# Swapping residues in a nanobody against a lipocalin-like protein

The target was a lipocalin-like domain-containing protein from Parabacteroides.

Target sequence: MIKKNILGLLFLLSTLCLFNSCEDDPYYDDRYDLTSALCSGTWSETYTTNNGEDCYHVLSFYPDWTGSDYYEFYRGNILVRRTEEAFRWHWDDDNYYYPNSIYMDFPDGTYSYFEDIQIRGFQLRGILDEIDVILTME

Starting nanobody, numbered sequentially along the chain: EVQLVESGGGLVQPGGSLRLSCTASGMITRFLAMGWYRQAPGNQRELAATITNSGSTEYADSVKGRFTISRDKNTVYLQMNSLKPEDTAVYYCHLLRLLPHGLIVDYWGQGTQVTVSS

Every structure here was a computed model, and every binding outcome a prediction rather than a measurement.

## R30D, F31S and L99I

The first mutant combined R30D and F31S in the binder's CDR1 loop with L99I in its CDR3 loop. The starting nanobody had no reliable placement on the target, so the old residues had no assignable contacts. Predicted binding was weaker. The mutant also lacked a settled position, and the start remained the current lead.

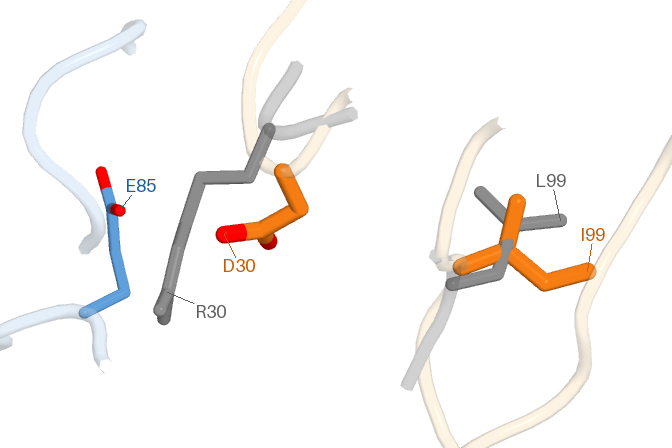
R30D and L99I with target E85, the old binder overlaid on the new pose, with old side chains in gray, new ones in orange and target residues in blue. Here and below, any dashes link polar atoms that lie close in one sampled model; the discussion ignores those that don't recur across predictions.

## L99N and H101I

In CDR3, L99N introduced a polar amide and H101I a branched hydrocarbon. The pair weakened predicted binding, and the model was too uncertain to show why.

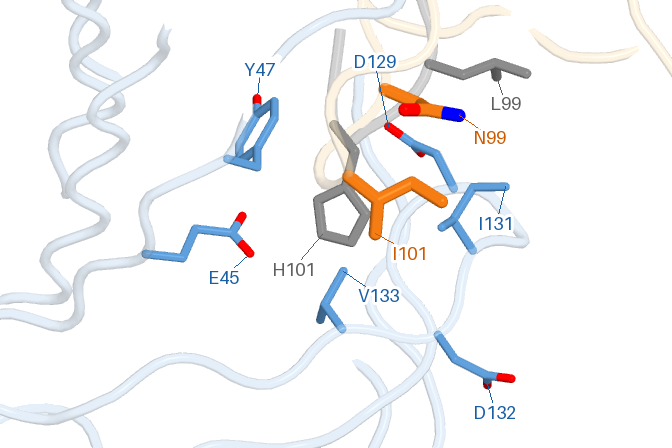
H101I and L99N with target E45, Y47, I131 and V133.

## T29D and I104F

T29D put a negative charge in CDR1, while I104F added an aromatic ring to CDR3. Binding was predicted to be weaker, with no dependable interface to inspect.

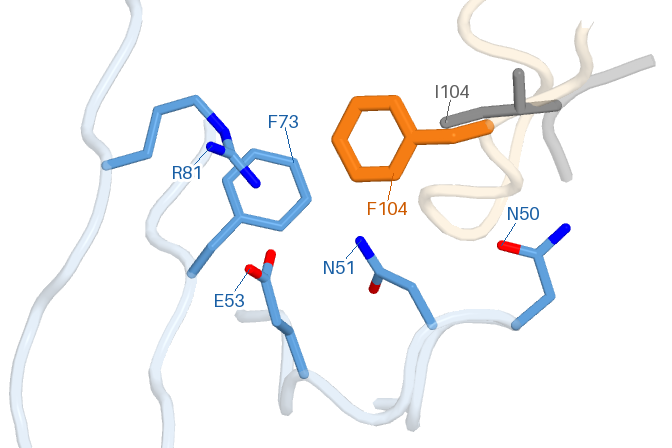
I104F with target N50, F73 and R81.

## R30K, G102V and I104L

Two conservative swaps, R30K and I104L, accompanied G102V, which replaced a flexible CDR3 glycine. Predicted binding came out weaker, and the nanobody's placement stayed unresolved.

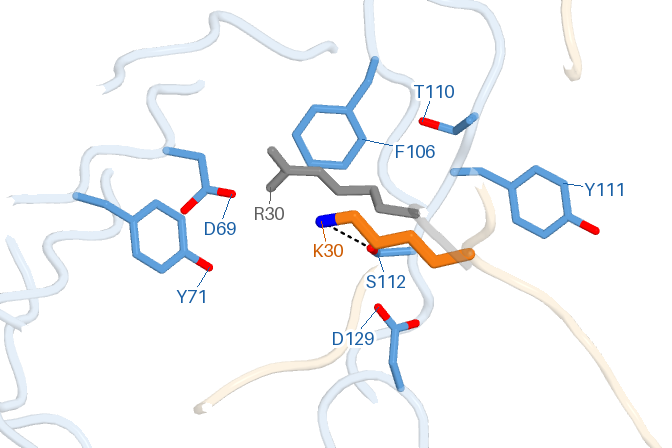
R30K with target D69, Y71 and F106.

## R30G

R30G alone removed the CDR1 arginine's side chain. The result was weaker predicted binding. This suggested that the arginine was useful, although no trustworthy contacts showed how.

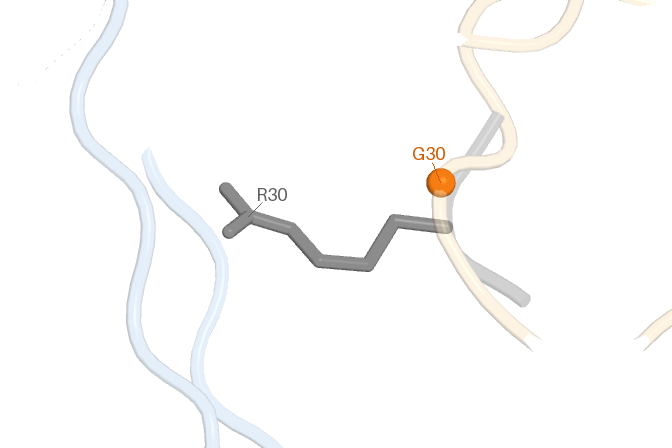
R30G, with the old binder overlaid on the new pose and no target residue near enough to draw.

## H101Y, G102D and L103P

Three neighboring CDR3 positions changed through H101Y, G102D and L103P, bringing in a phenol ring, an acid and a rigid proline. This mutant had weaker predicted binding than the start. It found no clear position on the target, and no single swap could be blamed.

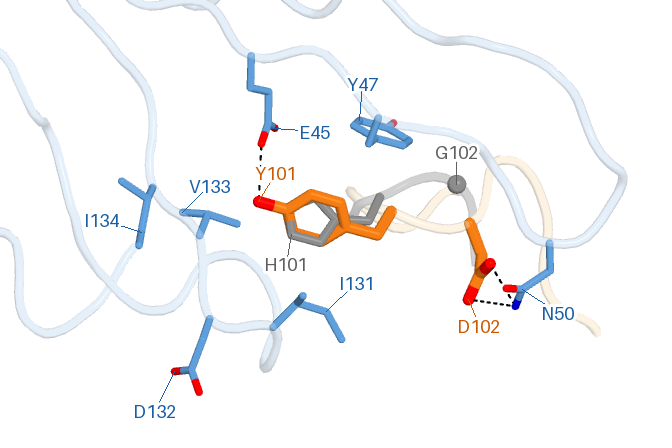
H101Y and G102D with target E45, Y47, N50 and I131.

## R30E, R97Q and H101F

R30E reversed a charge in CDR1, while R97Q removed one in CDR3 and H101F supplied a nonpolar ring. Together they made predicted binding weaker, for reasons the uncertain model left open.

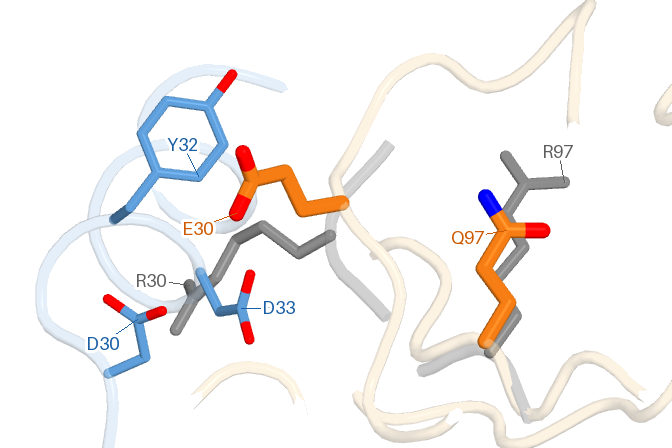
R30E and R97Q with the target's D30, Y32 and D33, the old binder overlaid on the new pose.

## H101R and L103E

H101R and L103E placed a positive and a negative charge close together in CDR3. Predicted binding was weaker, so the start remained the current lead. With the placement still unsettled, no contacts could explain the result.

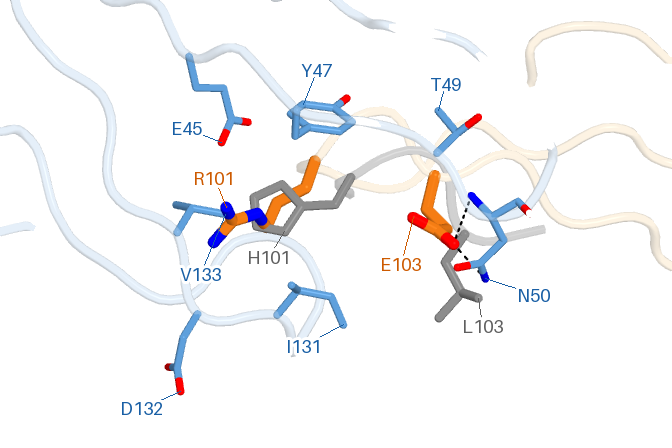
H101R and L103E with target E45, Y47, T49 and I131.

## G26R and H101Y

G26R added an arginine to CDR1, and H101Y put tyrosine in CDR3. Predicted binding was stronger, and this mutant became the current lead.

The model now showed a defined interface. Binder R26 lay against target Y113 and formed a salt bridge with E115. Binder Y101 hydrogen-bonded to target E45 and nestled among E45, Y47, I131 and V133. Tyrosine plausibly suited this patch by offering a ring to the nonpolar surfaces and a hydroxyl to the acid. Neither swap was tested alone, however, and H101Y had already appeared in a losing combination.

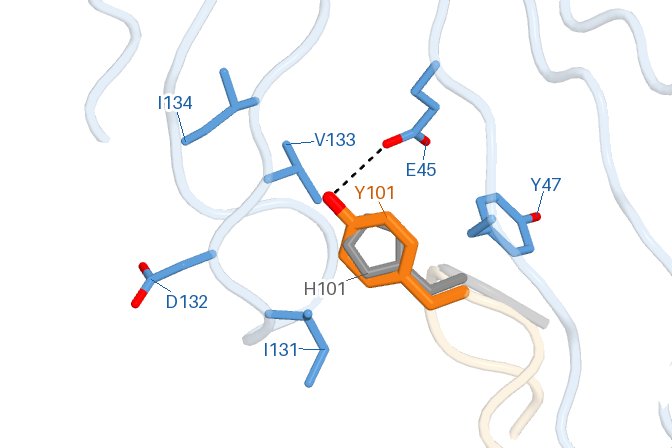
H101Y with target E45, Y47, I131 and V133.

## R97H

R97H replaced a CDR3 arginine that formed a salt bridge with target E130. Predicted binding became far weaker, and the nanobody lost its defined position. Histidine, shorter and mostly neutral, may have kept neither the charge pairing nor enough surface contact to compensate.

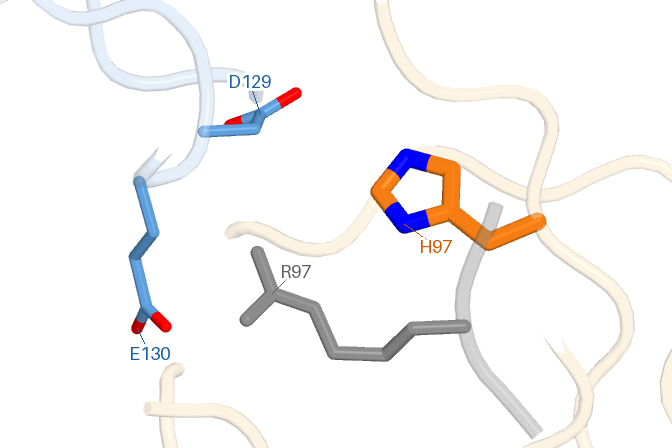
R97H with target D129 and E130.

## Y101T

Y101T put threonine in place of the ring touching target E45, Y47, I131 and V133. Binding was predicted to be much weaker, with no reliable placement. Threonine retained a hydroxyl but probably could not reach as far or fill the patch, so tyrosine stayed.

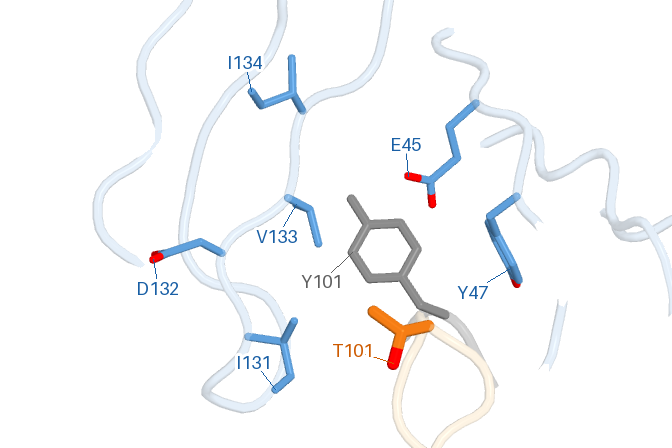
Y101T overlaid on the earlier design's pose, with target E45, Y47, I131 and V133.

## G102Q

G102Q gave a side chain to a CDR3 glycine that only grazed target Y47 and N50. The swap strengthened predicted binding and was carried forward.

The glutamine rested against target Y47, T49 and F73. Its length likely let it cover surface that glycine had left bare.

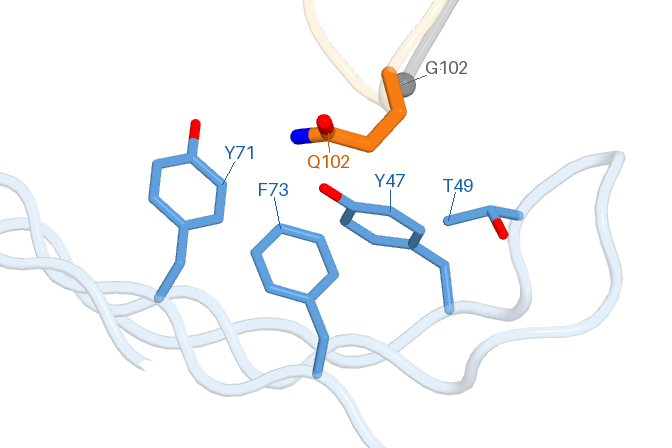
G102Q with target Y47, T49, Y71 and F73.

## I28V, T29R and V105A

This mutant joined I28V and T29R in CDR1 with V105A in CDR3. Binder I28 had touched target T110 and shared a backbone hydrogen bond with Y111. Binder T29 had leaned on target Y113, while binder V105 had no lasting contact. Predicted binding was far stronger, and all three swaps entered the current lead.

The new R29 formed salt bridges with target D69 and E85 and lay against F106. Binder V28 only brushed the target, and backbone bonds to target Y111 now came from binder M27 and R29. Binder R30 traded its contacts with target F106, D108 and T110 for a salt bridge to D69, while binder R97 settled against target D129.

Arginine reaching an acidic patch seemed the likeliest explanation, but the three swaps were never separated.

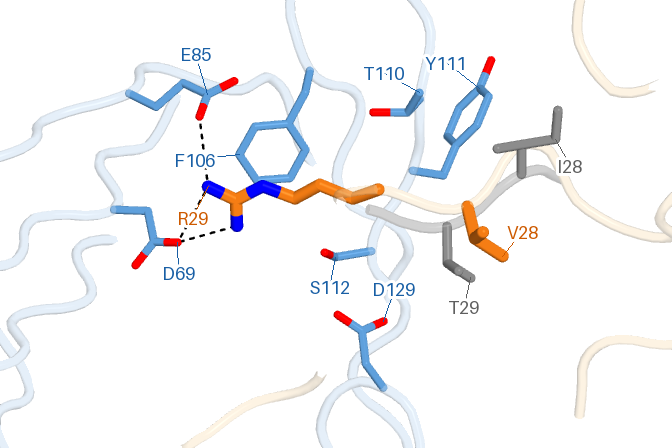
T29R and I28V with target D69, E85, F106 and Y111.

## R26M and P100M

R26M replaced the CDR1 arginine lying against target Y113, and P100M the CDR3 proline touching target L128, D129 and I131. Predicted binding turned much weaker, and the placement became uncertain. Losing a positive charge near target E115 could have mattered, as could losing proline's restraint on the loop.

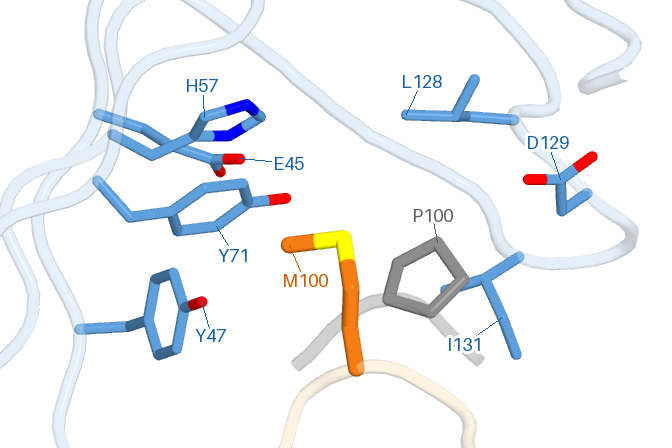
P100M overlaid on the earlier design's pose, with target L128, D129 and I131.

## L99V

L99V shortened a CDR3 side chain that rested on target I131. Predicted binding was essentially unchanged, and the current lead kept leucine.

Valine still reached I131, although binder P100 lost contact with target D129 and binder Q102 lost its packing against target Y47. Either hydrophobic side chain apparently sufficed.

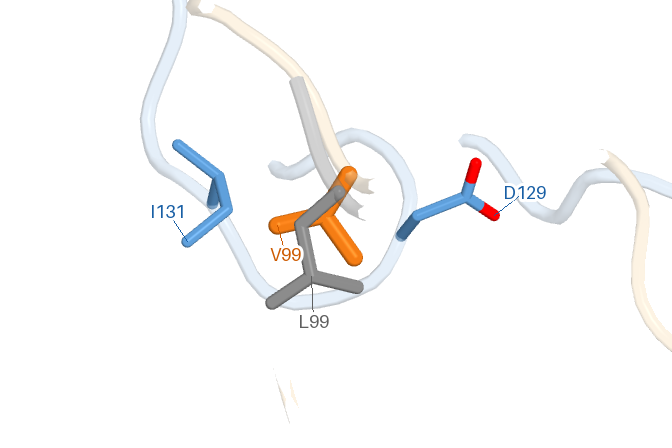
L99V with target D129 and I131.

## M27N and R97W

M27N changed a CDR1 residue whose backbone bonded to target Y111. R97W replaced the CDR3 arginine, which by now lay against target D129 and formed a salt bridge with it. Stronger predicted binding made this mutant the current lead.

Binder N27 kept the backbone bond, touched target T110 and hydrogen-bonded to the backbone of target G109. Binder W97 spread across target D129 and E130, while binder E1 came close to the like-charged target E130.

A positive charge at position 97 thus appeared dispensable in this setting. Tryptophan's broad ring may have supplied packing that histidine could not, or N27 may have offset a loss there.

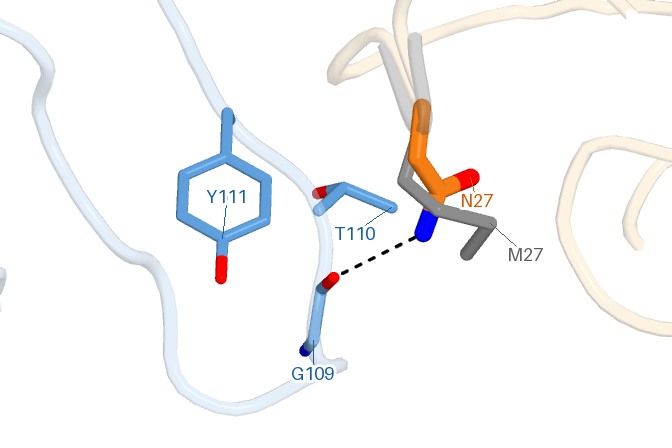
M27N with target G109, T110 and Y111.

## R29S and F31I

In CDR1, R29S removed the arginine that paired with target D69 and E85, touched F106 and bonded to Y111 through its backbone. F31I changed a residue with no persistent target contact. Binding was predicted to be far weaker, and no reliable placement survived. The lost salt bridges were the likelier cause, though F31 might have supported the loop's shape.

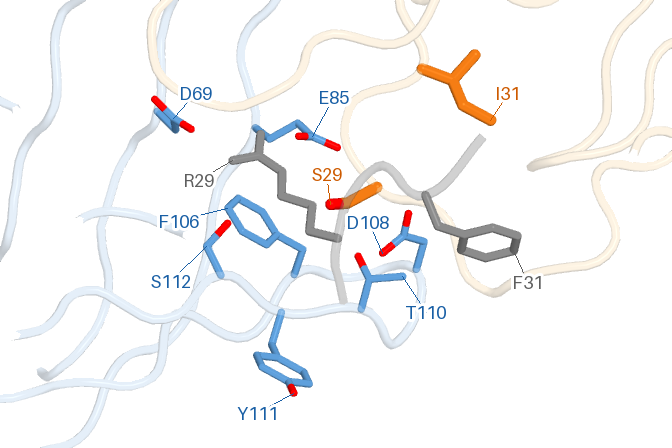
R29S and F31I with target D69, E85, F106 and Y111.

## The final design

The best design was the mutant that added M27N and R97W, and its predicted binding was far stronger than the start's. In all, it carried G26R, M27N, I28V, T29R, R97W, H101Y, G102Q and V105A, with a confidently modeled interface.

Final sequence: EVQLVESGGGLVQPGGSLRLSCTASRNVRRFLAMGWYRQAPGNQRELAATITNSGSTEYADSVKGRFTISRDKNTVYLQMNSLKPEDTAVYYCHLLWLLPYQLIADYWGQGTQVTVSS

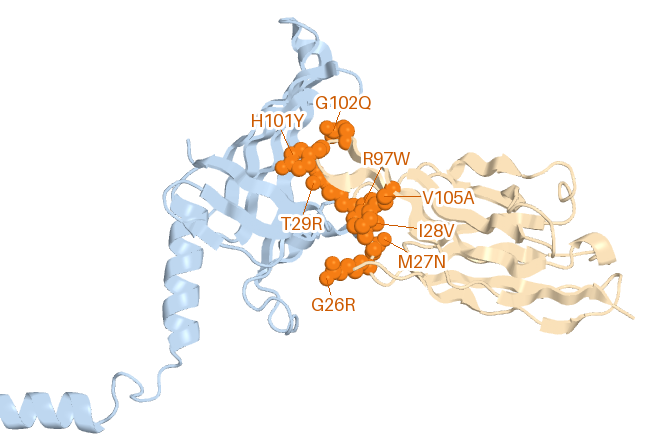
The final complex, with the target in pale blue, the binder in pale orange and side chains that differ from the start as orange spheres.

## What this target wants from a binder

In CDR1, the predictions favored long, positive side chains facing acids flanked by aromatic rings: binder R26 at target E115 and Y113, R29 at target D69, E85 and F106, and R30 at target D69 and Y71. Binder N27 and R29 also held the target's strand at Y111 through backbone hydrogen bonds.

In CDR3, they favored close packing supported by hydrogen bonds. That meant leucine or valine at 99 and proline at 100 against target I131, tyrosine at 101 reaching target E45, and glutamine at 102 beside target Y47, T49 and F73. Binder W97, favored in combination with N27, joined the unchanged Y107 against target E130.

The predictions argued against shrinking binder Y101 to threonine, putting histidine at 97 or stripping away R30. Mutants that removed R29, or R26 and P100 together, also had far weaker predicted binding, although that evidence came from paired swaps.